Client: The target is the bacterial vacuolar H+-transporting two-sector ATPase F subunit.

Target sequence: MKVLVIGHPEAVLGFSLTGVRGQAASTAEEVNQALDDALASKETGIILVTQDVAGLIQPRMDDLKLHSTIPLVVEIPSPAGVSADQPSLGEIVLRAIGIKL

Starting minibinder: MSEKEERKIAKEKLKKIRRKLRDPRVEALFEFADDFEDNEEDKRELFKEYGLEPYAENNINSLKSAKDEYKSMQKLVAELLKKLD

Backbone model:
């Protein structure tokens, strides 16, 4: 199974030392391009996107986190200084089902 | 729409999400995160050798956080499905 990390160069570098492929991206356009490339590829099974760059395209990230199975799209914490305003997977699920319990 | 119909729709949406959460790639993510945690000492030494030790901590913690979030979502979906039965 192949894993790809999308994030700022520092995050990508750290993962690359452990053998995880990375795609550096720091603008919404770059993140969308990296995602488009990875989604078109049949080789990537899991895409890890750091929260700081995921936030640049949060509506798309929320959709992918909920619906994509191949590849699995996962948002992961990034280095210090990242905003805590991003929704959790649980919040996305509750919104998607529309039921108040 | 009736209360019964609303429960049926929510139940079907939750079952679809549960199917996604049971995908073998989710288990692969858990195994990947566990491998980083189980080999933490070796990975820290590798990062230290390259002068990048602070990034080792971030990599390990970020993968564990992702695993914990997915496990929390699996539990939430199971609990919601039980409440809708």
């Amino acid at each position: 199974m192949k894993v790809l990390v999308i994030g700022h160069p520092e995050a990508v570098l750290g993962f690359s030392l452990t053998g995880v492929r990375g795609q550096a991206a720091s603008t919404a356009e770059e993140v969308n391009q990296a995602l488009d490339d990875a989604l078109a590829s049949k080789e990537t099974g899991i895409i890890l996107v750091t929260q700081d760059v995921a936030g640049l395209i949060q509506p798309r990230m929320d959709d992918l986190k909920l619906h994509s199975t191949i590849p699995l799209v996962v948002e992961i914490p990034s280095p210090a200084g990242v905003s805590a305003d991003q929704p959790s997977l649980g919040e996305i699920v509750l919104r998607a089902i529309g039921i108040k319990l | 729409m009736s209360e019964k119909e609303e429960r049926k729709i929510a139940k079907e949406k939750l079952k679809k999400i549960r199917r996604k959460l049971r995908d073998p790639r989710v288990e692969a993510l858990f195994e990947f995160a566990d491998d980083f945690e189980d080999n933490e000492e070796d990975k820290r030494e590798l990062f230290k050798e390259y002068g990048l030790e602070p990034y080792a901590e971030n990599n390990i913690n970020s993968l564990k956080s992702a695993k914990d979030e997915y496990k929390s979502m699996q539990k939430l979906v199971a609990e919601l499905l039980k409440k809708l039965d």

Consultant: Every structure and binding effect here is predicted by computation rather than measured in a laboratory.

Client: What does K13S+E69K+M73I do to the binder?

Consultant: It is predicted to impair binding severely, so the starting design remains the parent. There, binder Lys13 and Glu69 hydrogen-bond to the backbone of target Ala96 and Leu89, respectively, while binder Met73 lies against target Leu89 and Val93. The mutant cannot be placed reliably. Losing those bonds may loosen its hold on this target helix, but no single mutation can be blamed.

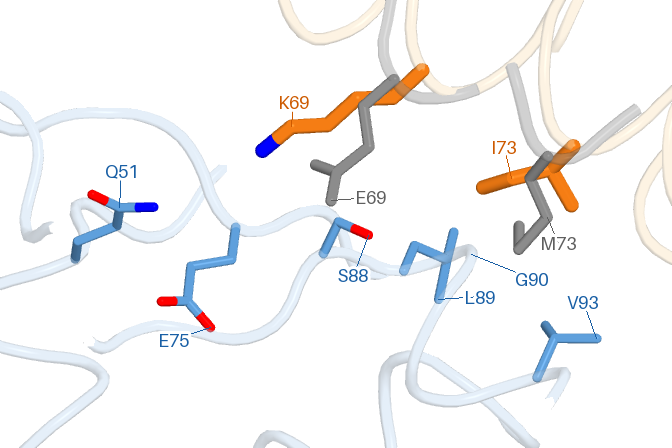
M73I+E69K near target Ser88, Leu89 and Val93, with old side chains gray, new ones orange and target residues blue. Each close-up shows one of several predicted models, with close polar atoms joined by dashes; the text goes by what most predictions agree on, which may be fewer bonds.

Client: How about Y55R+E69I?

Consultant: This design scores below the parent and is dropped. In the parent's third helix, Tyr55 touches target Glu10 and Glu69 bonds to the backbone of target Leu89. Isoleucine's side chain cannot make that bond. Arginine might seem suited to a glutamate, but the binding arrangement is too uncertain to show any pairing.

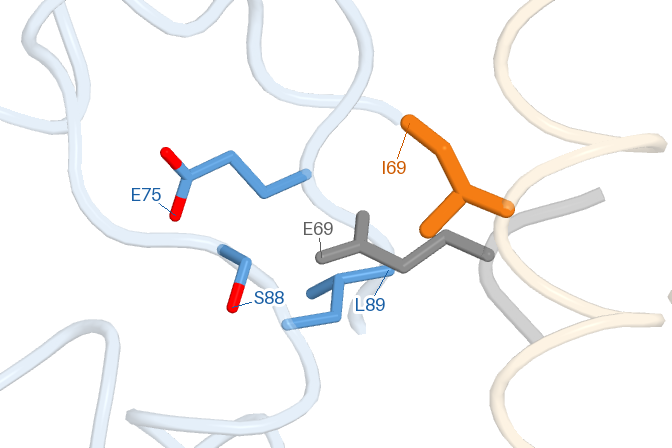
E69I with target Glu75, Ser88 and Leu89.

Client: And L29E+F32L+F36Y, in the second helix?

Consultant: That is a large predicted loss. The parent's Leu29 meets target Leu72 and Val74, its Phe32 meets target Val3 and Val20, and its Phe36 meets target Thr18 and Val20. No dependable complex emerges for the mutant. A charge and a smaller side chain plausibly suit this mostly nonpolar surface poorly.

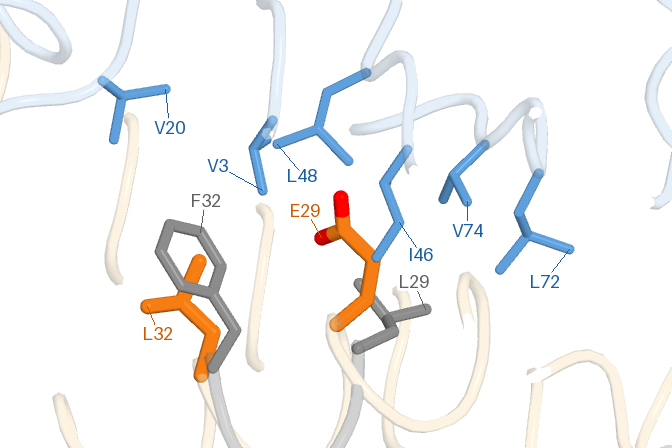
L29E+F32L overlaid on the parent's pose, with target Val3, Val20, Leu72 and Val74.

Client: What happens with L14S+R25S+L29I?

Consultant: It is computed to be unfavorable. Binder Leu14 normally touches target Ile97, while binder Arg25 lies along target Gly45, Ile70 and Leu72 and bonds to the backbone of target Thr69. Serines probably lack the reach, and isoleucine changes the shape offered to target Leu72 and Val74, though the new contacts are unresolved.

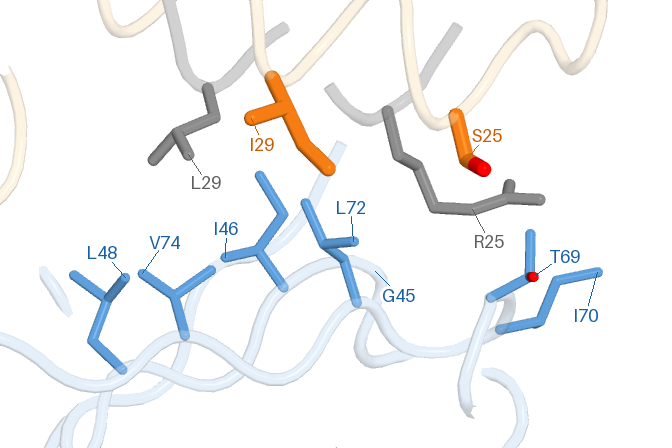
R25S+L29I superimposed on the parent's pose, beside target Thr69, Ile70, Leu72 and Val74.

Client: What about K20L+F36Q?

Consultant: The pair is predicted to improve binding, and this design becomes the parent. Binder Lys20, in the first helix, gives up hydrogen bonds to the backbone of target Lys65 and Ser68, but leucine keeps contact with target Leu66 and His67 and adds Thr69. Binder Gln36 trades phenylalanine's contacts with target Thr18 and Val20 for a hydrogen bond to Thr18. Either exchange could supply the benefit.

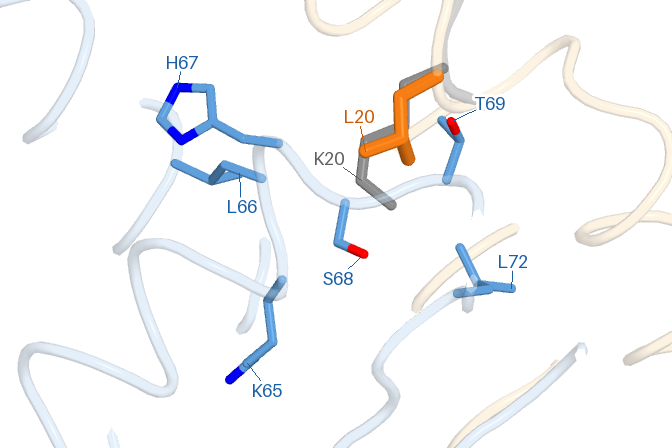
K20L among target Lys65, Leu66, His67, Ser68 and Thr69.

Client: How does S62A fare on its own?

Consultant: It scores above the parent and is carried forward. Both serine and alanine at this third-helix position rest against target Ile76 and Pro77, so the contacts alone do not explain it. Alanine favors helices, and removing a hydroxyl may suit those nonpolar neighbors.

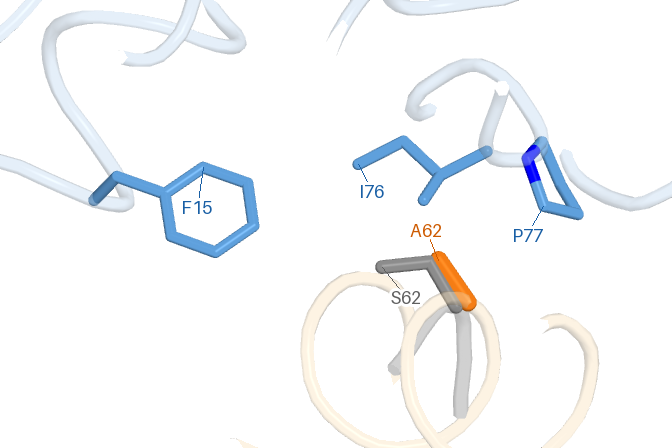
S62A beside target Phe15, Ile76 and Pro77.

Client: And A62L at the same position?

Consultant: Leucine is predicted to diminish binding sharply, so alanine stays. Binder Ala62 fits against target Ile76 and Pro77, whereas the leucine design has no trustworthy placement. The likely reason is space: a nonpolar side chain seems welcome here only if it is small.

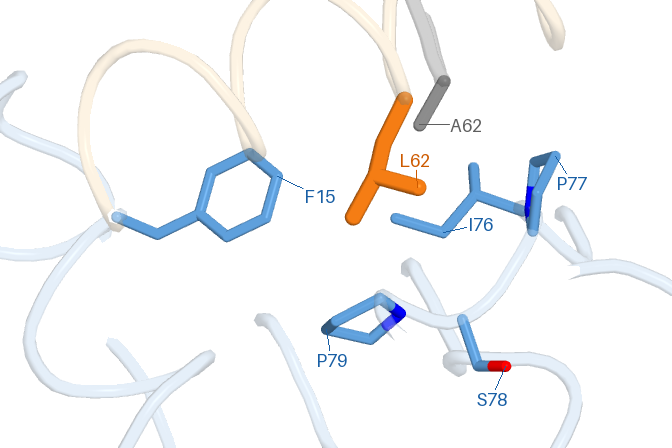
A62L with target Phe15, Ile76, Pro77 and Pro79.

Client: What comes of R25G+A28T+E69K?

Consultant: A large predicted loss. In the parent, Arg25 and Ala28 both touch target Met1, and the binder's Arg25 and Glu69 bond to the backbone of target Thr69 and Leu89, respectively. The mutant's position is uncertain. Glycine removes a side chain and may destabilize the second helix, threonine adds bulk, and lysine reverses a charge; any could contribute.

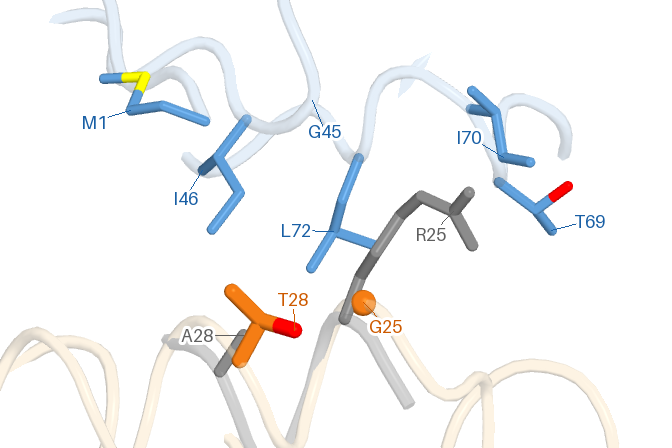
R25G+A28T near target Met1, Thr69, Ile70 and Leu72.

Client: How does R25E+M73N compare?

Consultant: It scores far below the parent, with no reliable bound arrangement. Glutamate is shorter than binder Arg25 and cannot donate its hydrogen bond to target Thr69. Asparagine puts a polar amide where binder Met73 meets target Leu89 and Val93. Both look like chemical mismatches, but their effects are not separated.

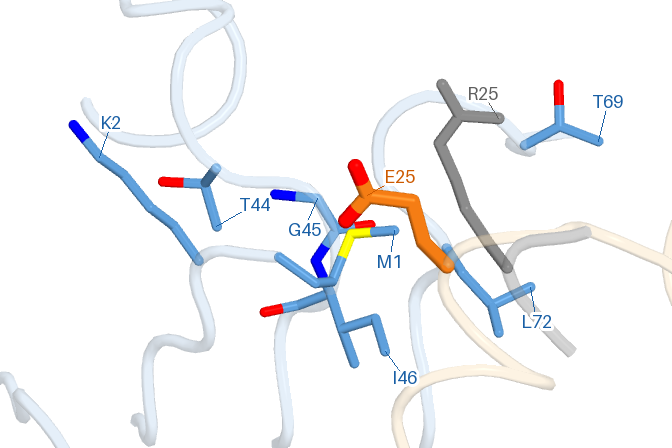
R25E laid onto the parent's pose, with target Met1, Thr69 and Leu72.

Client: What about F32M+L63I?

Consultant: That is computed to be strongly unfavorable. Binder Phe32 spans target Val3, Val20 and Leu48, while methionine retains only Val20. Binder Ile63 still touches target Phe15, as leucine does. Elsewhere, binder Leu20 and Asp23 shift from target Thr69 to Leu72. Losing the ring's broad coverage is a plausible cause, though L63I may share responsibility.

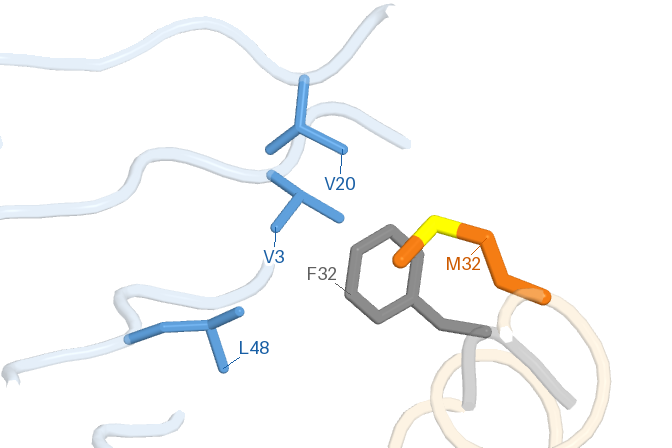
F32M with target Val3, Val20 and Leu48.

Client: And F47K+L52A+L63F?

Consultant: This design is predicted to impair binding greatly. Binder Phe47 and Leu52 both cover target Leu17 in the parent. The new Lys47 keeps only target Thr18, and the new Ala52 loses target Leu13 and just grazes Leu17. Binder Phe63 reaches target Leu48 as well as Phe15, but binder Gln36 loses its hydrogen bond. Uncovering the nonpolar face of this target helix may outweigh the added contacts.

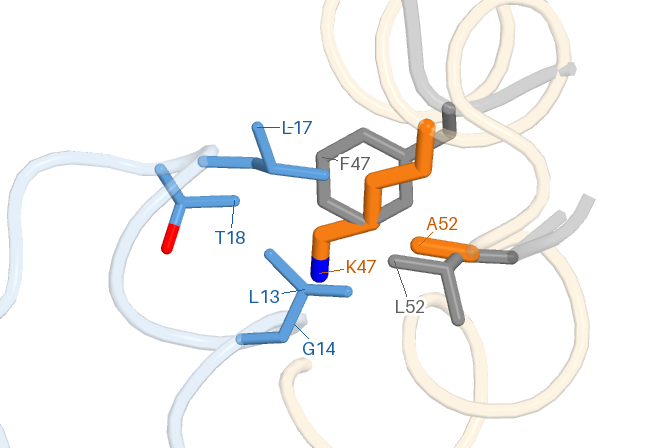
F47K+L52A beside target Leu13, Gly14, Leu17 and Thr18.

Client: What does V26N+L80Q do?

Consultant: It brings a large predicted loss. Binder Val26 sits against target Leu72, while binder Leu80 only brushes target Leu94, Ile97 and Leu101. The mutant's contacts cannot be assigned with confidence. Polar amides might disrupt this nonpolar interface, or the packing between the binder's own helices.

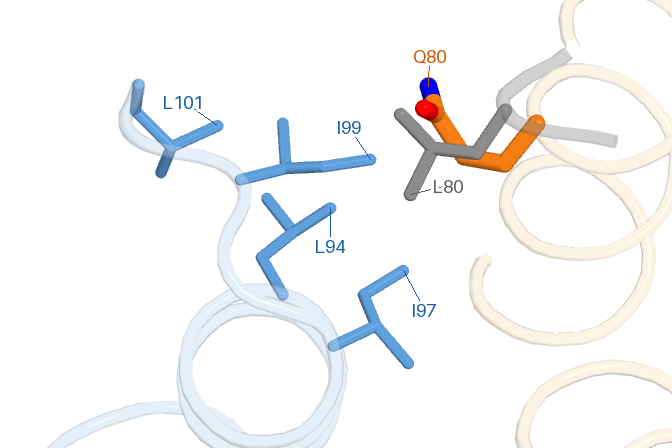
L80Q near target Leu94, Ile97 and Leu101.

Client: How about N39I+A56V+S65V?

Consultant: Together they are predicted to boost binding greatly, and all are kept in the new parent. Binder Ala56 has no consistent target contact, but valine reaches target Leu17 and Thr18. Binder Val65 keeps serine's contact with target Pro77, while binder Ile39 loses asparagine's with target Thr18. Binder Phe32 and Gln36 also pick up target Phe15. Fuller nonpolar coverage probably helps, although no mutation is isolated.

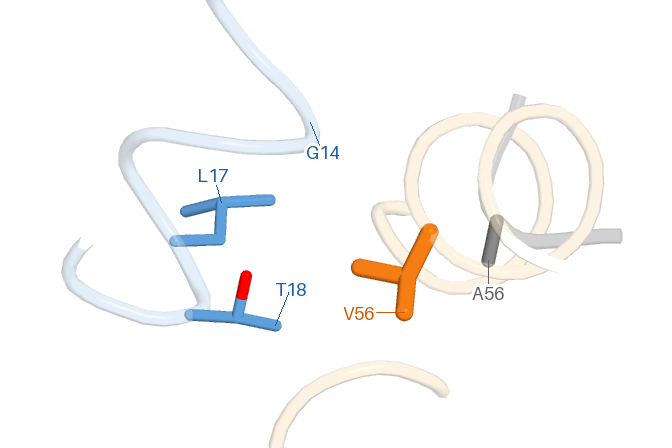
A56V with target Gly14, Leu17 and Thr18.

Client: What is the result of L29M+Q36T?

Consultant: The design scores far below the parent. Binder Met29 retains target Val74 but loses leucine's contact with target Leu72. Binder Thr36 touches target Thr18 without glutamine's hydrogen bond and no longer reaches target Phe15. Each mutation preserves the general chemistry, which suggests that shape and length matter at one or both sites.

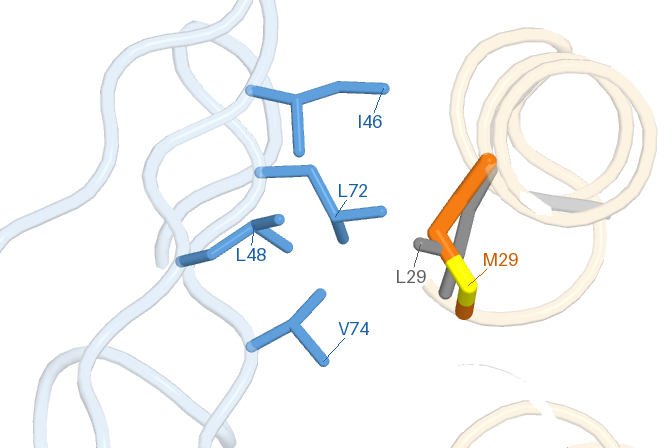
L29M among target Ile46, Leu48, Leu72 and Val74.

Client: And L29E alone?

Consultant: It is computed to be strongly unfavorable, so leucine stays. Binder Leu29 nestles against target Leu72 and Val74, and with glutamate no convincing complex is found. This mutation is thus sufficient for a large predicted loss, probably because burying a charge against that nonpolar strand is costly.

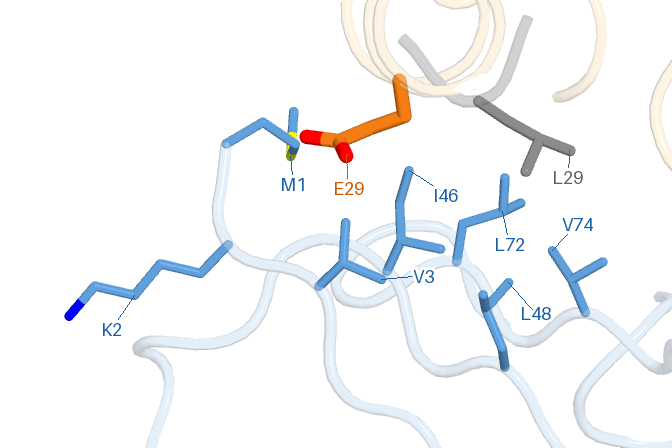
L29E overlaid on the parent's pose, with target Val3, Leu48, Leu72 and Val74.

Client: What about I60V+M73V?

Consultant: That is a predicted gain, and both mutations are kept. Binder position 60 makes no lasting target contact with either side chain. Binder Val73 retains target Leu89 but gives up methionine's contact with target Val93. Elsewhere, binder Ile39 gains target Thr18, while binder Arg25 and Phe47 shed contacts. These changes do not readily explain the outcome.

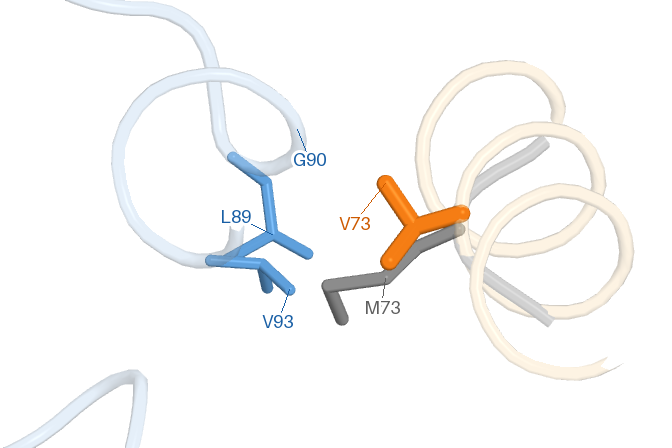
M73V beside target Leu89, Gly90 and Val93.

Client: Which design is best overall?

Consultant: That last one, which carries K20L+F36Q+N39I+A56V+I60V+S62A+S65V+M73V. It scores far above the starting design, and its interface is predicted with confidence.

Final sequence: MSEKEERKIAKEKLKKIRRLLRDPRVEALFEFADDQEDIEEDKRELFKEYGLEPYVENNVNALKVAKDEYKSVQKLVAELLKKLD

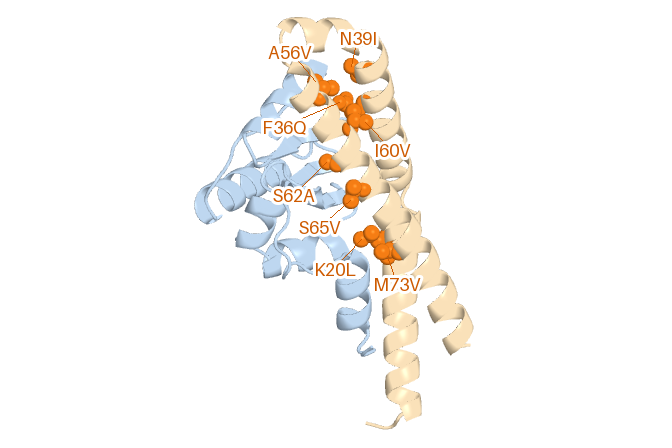
The whole final complex, with the target pale blue, the binder pale orange and side chains that differ from the start as orange spheres.

Client: So what does this target want from a binder?

Consultant: The predictions favor a closely fitted nonpolar surface. Binder Val26, Leu29 and Phe32 cover the target strands around Val3, Leu48, Leu72 and Val74. Binder Leu52, Val56 and Leu63 cover the target helix bearing Phe15, Leu17 and Thr18. Near target Pro77, the favored binder residues are a small alanine at 62 and valine at 65. Binder Leu20 suits the patch around target Leu66, and binder Val73 suffices against target Leu89.

They also favor keeping polar side chains long enough to hydrogen-bond: binder Lys13, Arg25 and Glu69 to the backbone of target Ala96, Thr69 and Leu89, respectively, and binder Gln36 to target Thr18.

The clearest things to avoid in the binder are a negative charge at 29 and leucine's bulk at 62, since single mutations isolate both. The other lessons come from combined mutations and are less certain, but the predictions lean against removing the ring at 32, shortening Arg25, replacing Glu69, stripping the cover from target Leu17, or making binder positions 26 and 73 polar.